User: The target is a bacterial nitrogen fixation protein.

Target sequence: MPERDMKSMCPSAQPEMTGSRVLGVVEGEAGARVRYLSKPLPVDGKVLNLVTPMRPTEVLRIAADCATTACTNFDGTHCTLVQRITRLLPPVVSTLPACHLRPTCRWWHQEKAEACMRCPQIVTTTVAPASVQREVAEPPHL

Starting binder: QSLEEMILRAKRRRFARISERDIRRLVRENPPTPETERAYLRFFRRLSPRLYRRLRRAYEEYRRARQ

The two are predicted to dock like this:
């Protein structure tokens, strides 16, 4: 596959981003885990109505085209969000989850298994984030 | 298992231990329109009659605060 196609997708996107599709559904209470779909489904009006009244990303993990330079997490070469995820969050699975996005996923091609072992715990929109999730989003204190 | 069933289960989990403070915050962050109020009330009624009553009271309190 072309190098760009291998890194073309973000696995933690918003529903309005180009090329959006449902990656999975967020399950679990305190230790949320994404259940990945076996194949992609479009983010359309039917899906958006199903999540109401919640915000889509409280319930869904959404994949979309990596916005690259339009994304504040992209430094020109790498996604810095997945770098912080692999540095700050623990693994939550011991084997690679089945994932249809992996061949084109930026997180996989950048950080490999370290990203995928941590990916199921990610909730794109968190109402009451844990202190570690806040640290991932915040600049270093000093 | 259908996407609809997965989504409904996830929504139930999200509100399984929702407090009255959380319900008031929900209403404040999502001020009612006739359409959104109906959607929220319909959804909470499917979860439980108790949650439905709490949400209805929160909407009534919200409207009273605005006259």
């Amino acid at each position: 596959m072309p190098e760009r196609d291998m890194k073309s997708m973000c696995p933690s996107a918003q529903p309005e981003m180009t090329g959006s599709r449902v990656l999975g559904v967020v399950e679990g209470e305190a230790g949320a885990r994404v259940r990945y779909l076996s194949k992609p489904l479009p983010v359309d009006g039917k899906v958006l109505n199903l999540v109401t009244p919640m915000r889509p990303t409280e319930v869904l993990r959404i994949a979309a085209d990596c916005a690259t330079t339009a994304c504040t997490n992209f430094d020109g070469t790498h996604c810095t969000l997945v770098q912080r995820i692999t540095r700050l969050l623990p693994p939550v699975v011991s084997t690679l989850p089945a994932c249809h996005l992996r061949p084109t996923c930026r997180w996989w091609h950048q950080e490999k298994a370290e990203a995928c072992m941590r990916c199921p715990q990610i909730v794109t929109t968190t109402v009451a984030p844990a202190s570690v999730q806040r640290e991932v989003a915040e600049p270093p204190h000093l | 298992q259908s996407l609809e069933e997965m989504i409904l289960r996830a929504k139930r989990r999200r509100f399984a231990r929702i407090s009255e403070r959380d319900i008031r915050r929900l209403v404040r962050e999502n001020p009612p329109t006739p359409e959104t109020e109906r959607a929220y009330l319909r959804f909470f009624r499917r979860l439980s009659p108790r949650l439905y009553r709490r949400l209805r009271r929160a909407y009534e309190e919200y409207r009273r605060a605005r006259q």

Expert: All structures and binding effects here, however plausible, are computed rather than measured.

User: What do the binder swaps I7L and R25N do?

Expert: I7, in helix 1, rests against target L50, V51 and L60, while R25, in helix 2, grazes target V127. Computed binding goes down, so the starting design remains the current lead. The variant has no reliable pose. Side-chain shape may matter at position 7, but either swap could be responsible.

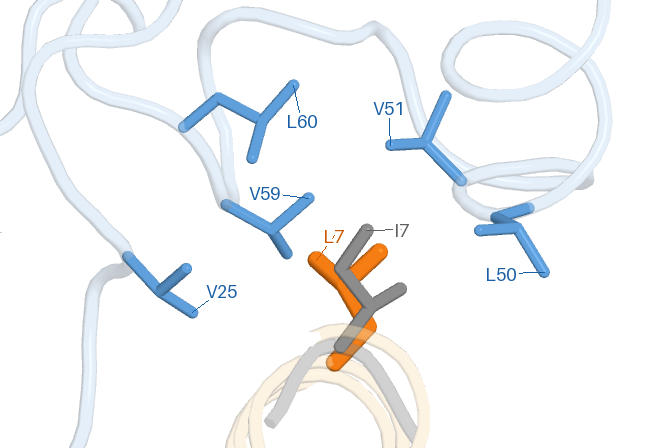
I7L near target L50, V51 and L60, with the old side chain gray, the new one orange and target residues blue. Throughout, dashed lines are the polar contacts of just the one model drawn; only those that persist from model to model count as bonds in the text.

User: What about I7R with R12A?

Expert: This replaces the same isoleucine, plus a helix 1 arginine with no lasting target contact. The variant is predicted to bind more weakly and is dropped. Its placement is uncertain, but a charge at position 7 would plausibly suit those hydrophobic neighbours poorly.

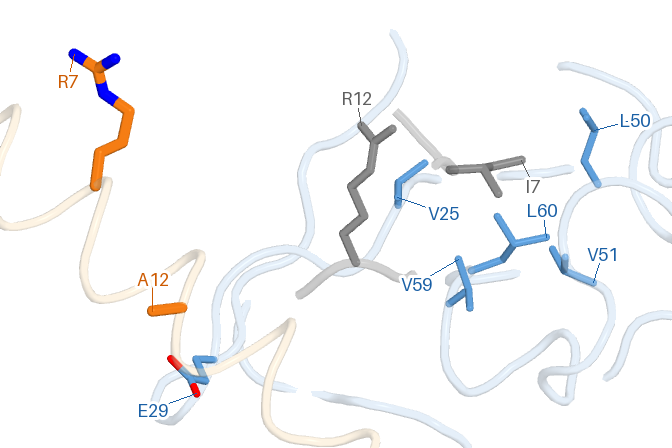
I7R and R12A overlaid on the earlier pose, with target E29, L50, V51 and L60.

User: And I7R with E4K?

Expert: E4, in helix 1, lies against target L50, as I7 does. Predicted affinity decreases, and the current lead stays. No dependable pose emerges. I7R is the common suspect in these two trials, though neither isolates it.

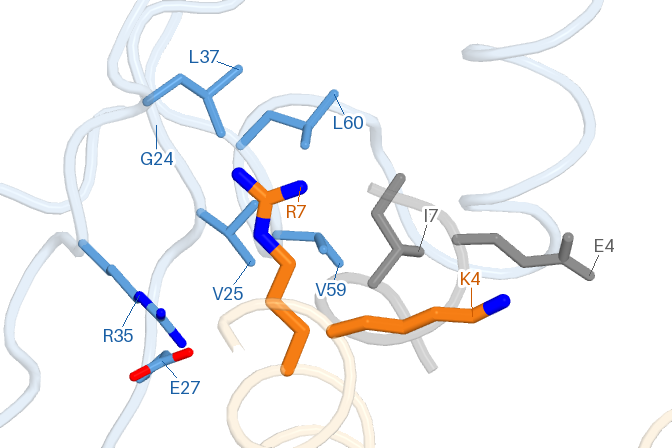
I7R and E4K overlaid on the earlier pose, with target V25, E27, R35 and L60.

User: What happens with R12A and A39L?

Expert: R12 has no steady partner, and A39, in helix 3, only brushes target T52. Computed binding goes up, and both swaps are kept. A12 stays free and L39 just reaches target L50, but binder F15, L26 and V27 now meet target P53. Binder R9 leaves both a salt bridge to target E27 and the like charge of target R35, and binder Y40 loses its hydrogen bond to target P53. The benefit may come indirectly, from the binder settling differently.

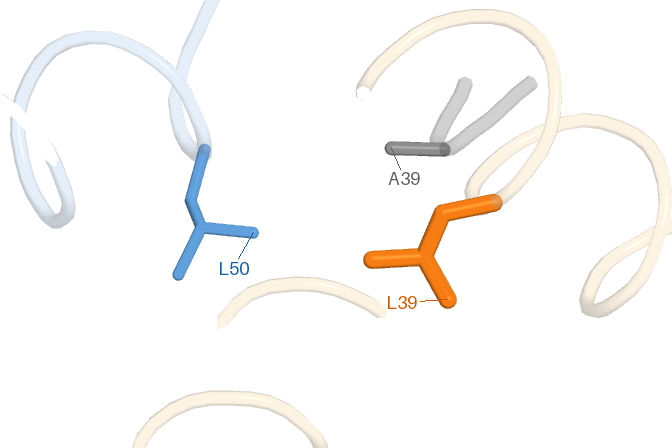
A39L beside target L50, with the old binder overlaid on the new pose.

User: How about I7M and K11S?

Expert: I7 occupies its hydrophobic patch. K11, a turn along, touches target V51 and hydrogen-bonds to the backbone of target L50 and T52. Predicted affinity decreases sharply, so neither is kept. There is no trustworthy pose, though serine may be too short to make those bonds.

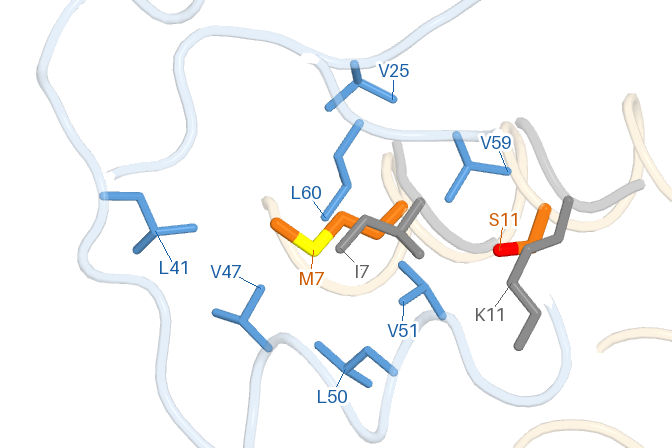
I7M and K11S near target L50, V51 and L60.

User: What do A10G and R14K do?

Expert: In helix 1, A10 skims target V25, V26 and V59, while R14 lies on target M54 and bonds to the backbone of target E58. The pair is predicted to bind far more weakly and is discarded. It cannot be placed reliably. Glycine may loosen the helix, or lysine may miss arginine's contacts.

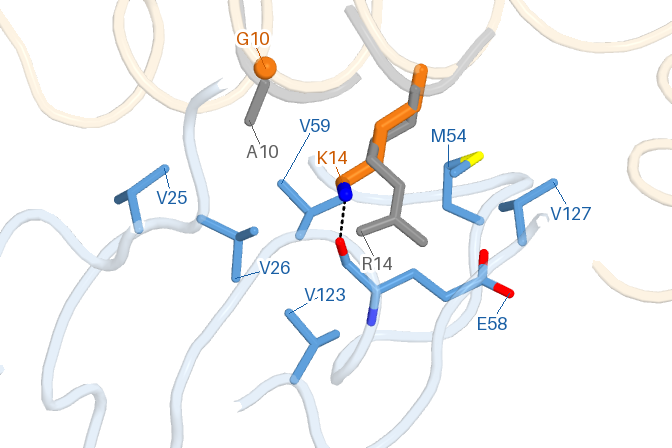
R14K and A10G near target V26, M54 and E58.

User: And I7F with Y59L?

Expert: I7 contacts target L50, V51 and L60, and Y59, in helix 4, grazes target P53. Computed binding is about unchanged, so the current lead stands. F7 keeps those partners and adds target V25 and V47, while L59 makes no steady contact and binder L3 loses target L37. The patch seems to accept a ring, so bulk alone cannot explain the earlier results at position 7.

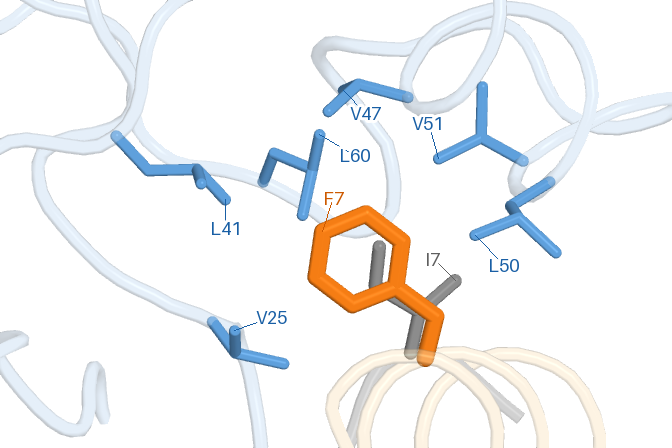
I7F among target V25, V47, L50, V51 and L60.

User: What comes of A10S and T36S?

Expert: Both old residues make only glancing contacts, A10 with target V25, V26 and V59, and T36, in helix 3, with target N49, L50 and T52. The variant is predicted to bind more tightly and becomes the current lead. S10 hydrogen-bonds to the backbone of target V26, and S36 to target T52 and the backbone of target N49. Small hydroxyls seem to fit these spots, though their contributions cannot be separated.

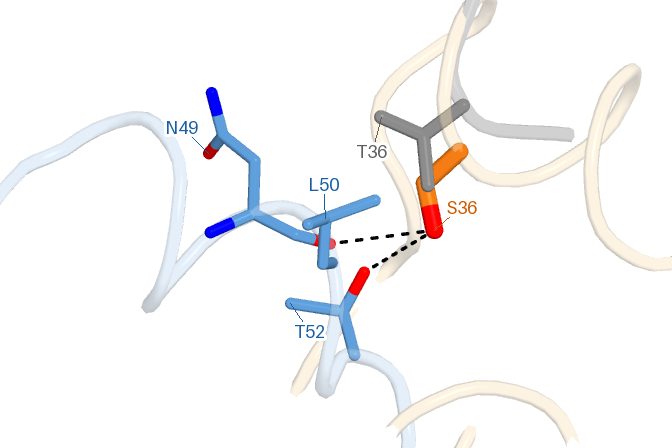
T36S beside target N49, L50 and T52.

User: What about V27W and S36L?

Expert: V27, in helix 2, sits on target P53, and S36 makes the bonds just described. Predicted affinity holds roughly level, and neither swap is adopted. W27 still meets target P53, while L36 lies against target L50 and T52. Nonpolar contact may offset the lost hydrogen bonds.

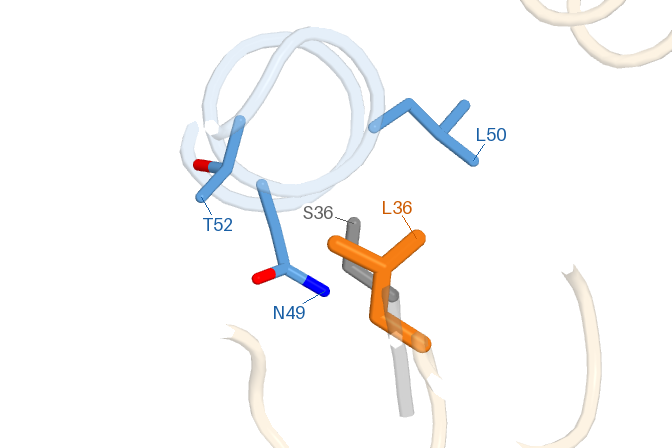
S36L beside target N49, L50 and T52.

User: How do Q1E and P32R fare?

Expert: Both are loop positions. Q1 hydrogen-bonds to target R35, and P32 brushes target T52. Computed binding goes down steeply, leaving the current lead in place. With no credible pose, contacts cannot explain this. Glutamate could in principle pair with arginine, so losing proline's hold on the loop shape is one possibility.

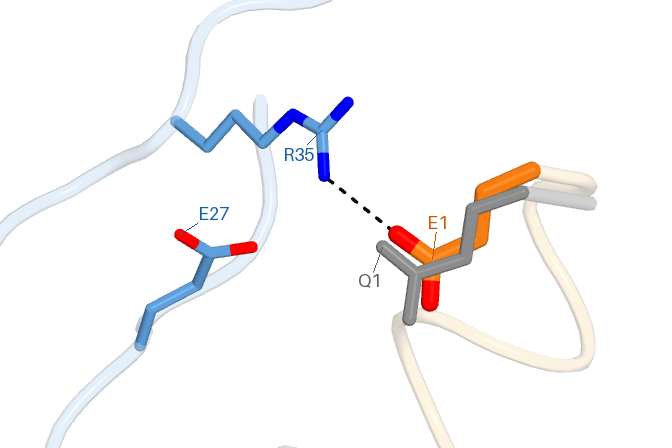
Q1E near target E27 and R35.

User: And N30P with Y59F?

Expert: N30, in the loop after helix 2, rests on target P53 and hydrogen-bonds to its backbone. Y59 only just reaches the same residue. There is a large decrease in predicted affinity, and both swaps are dropped. The pose is unresolved, but proline cannot donate a hydrogen bond and may distort the loop.

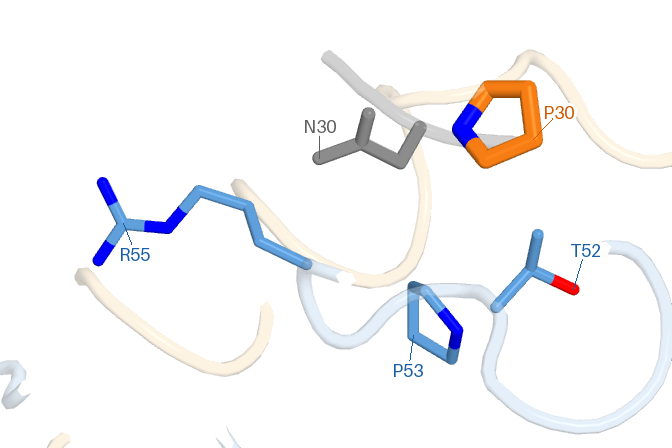
N30P overlaid on the earlier pose, near target T52, P53 and R55.

User: What happens with M6W and S36L?

Expert: M6, in helix 1, nestles against target V25, R35 and L37, and S36 bonds to target N49 and T52. The variant is predicted to bind much more weakly and is set aside. It has no convincing pose. Since S36L is tolerated alongside V27W, crowding by tryptophan at position 6 is the likelier cause.

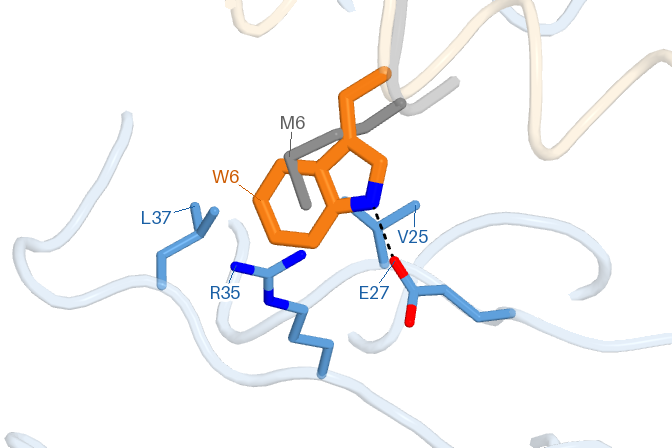
M6W near target V25, R35 and L37.

User: How about R13Y and D22Y?

Expert: R13, in helix 1, lies along target E27, G28 and E29, while D22, in helix 2, grazes target V127. Computed binding goes down a long way, so the current lead stays. Y13 meets target M54 and V59, and Y22 touches target M54 and V127 and bonds to target E58. However, the binder shifts, breaking the bonds from S10 to target V26 and from K11 to target L50. Those losses probably outweigh the new contacts.

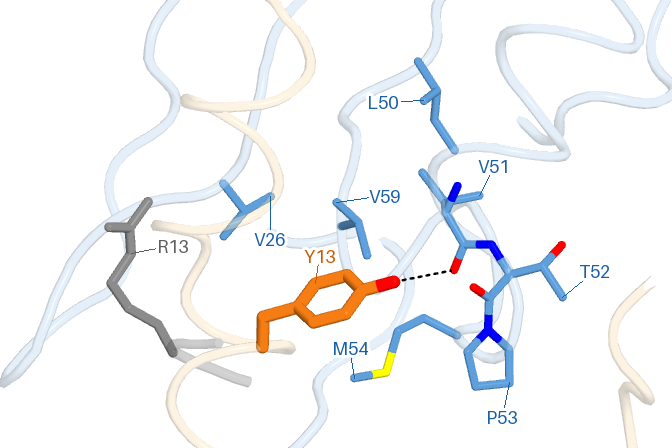
R13Y with target V26, M54 and V59.

User: What do R14E and R17I do?

Expert: R14 rests on target M54, and R17, late in helix 1, bonds to the backbone of target E29. Predicted affinity is essentially unchanged, and neither is carried forward. E14 still touches target M54, whereas I17 has no steady partner. Neither positive charge appears essential.

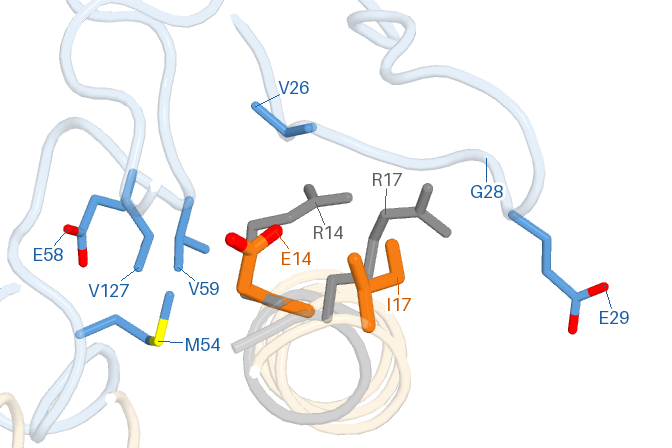
R14E and R17I near target E29, M54 and E58.

User: And K11N with Y40V?

Expert: K11 touches target V51 and bonds to the backbone of target L50 and T52. Y40, in helix 3, has no stable contact in the current lead. Predicted affinity increases greatly, and both swaps are kept. N11 bonds to the backbone of target L50, V51 and T52, while V40 and binder L8 close onto target L50. A compact amide may match this backbone better, and valine may let helix 3 sit closer, but neither swap is tested alone.

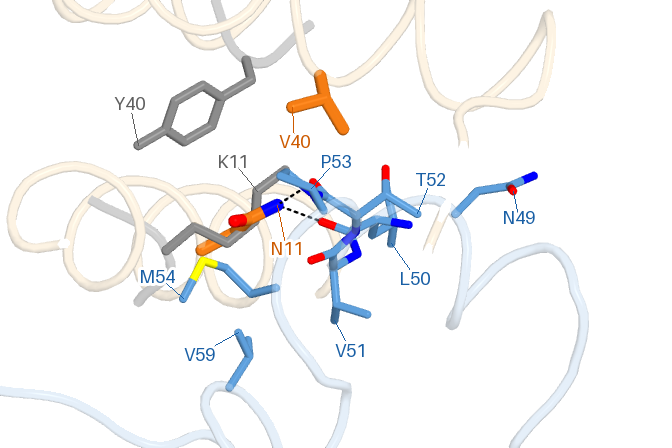
K11N and Y40V near target L50, V51 and T52.

User: What about E4Y and S10A?

Expert: E4 forms a salt bridge with target K46 and leans on target L50, while S10 bonds to the backbone of target V26. Computed binding goes down sharply, so both are rejected. No reliable pose is available, but removing the charge and hydroxyl behind those polar contacts is a plausible cause.

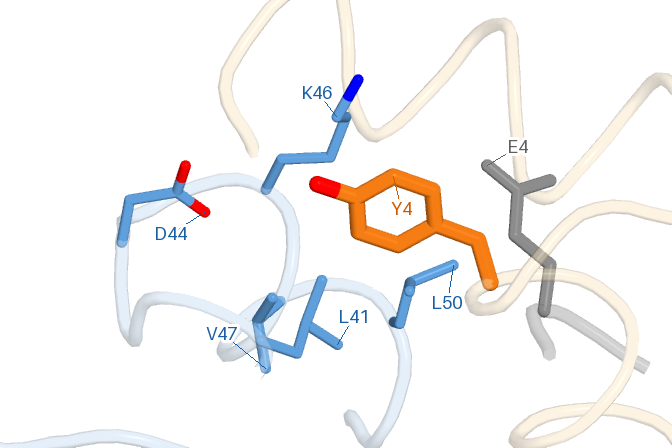
E4Y near target K46, V47 and L50.

User: Which design is best overall, and what does this target want?

Expert: The best carries A10S, K11N, R12A, T36S, A39L and Y40V, and is predicted to bind far more tightly than the start, with a confidently modelled interface.

Final binder: QSLEEMILRSNARRFARISERDIRRLVRENPPTPESERLVLRFFRRLSPRLYRRLRRAYEEYRRARQ

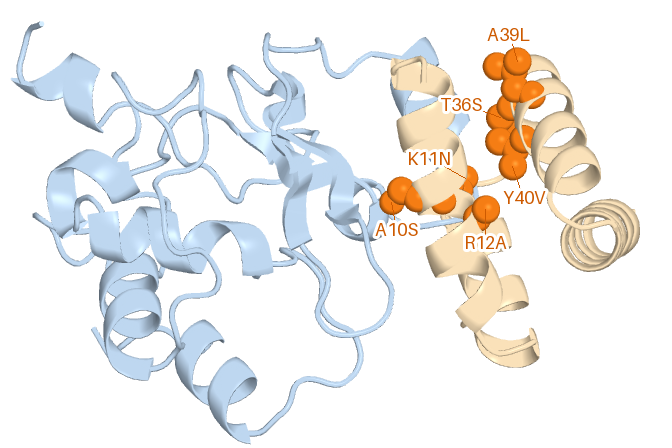
The final complex, with the target pale blue, the binder pale orange and side chains that differ from the start as orange spheres.

The predictions favor a first helix that lays hydrophobic L3, M6, I7 and L8 across target V25, L37, L41, L50 and L60. Beside them, they favor short polar groups that reach the target's backbone, S10 and N11, and an acidic E4 facing target K46. Binder F15, L26, V27 and N30 gather around target P53 and M54, while compact S36 and V40 cover target N49, L50 and T52.

Binder positions 14, 17, 27 and 36 tolerate some change, and position 7 accepts phenylalanine. Because the swaps come in pairs, the cautions are inferences: the predictions disfavor arginine, leucine or methionine at 7, tryptophan at 6, glycine at 10, serine at 11, moving proline into 30 or out of 32, and tyrosines at 13 and 22 together. Above all, they favor adding contacts while preserving the hydrogen bonds from positions 10 and 11 to the target's backbone.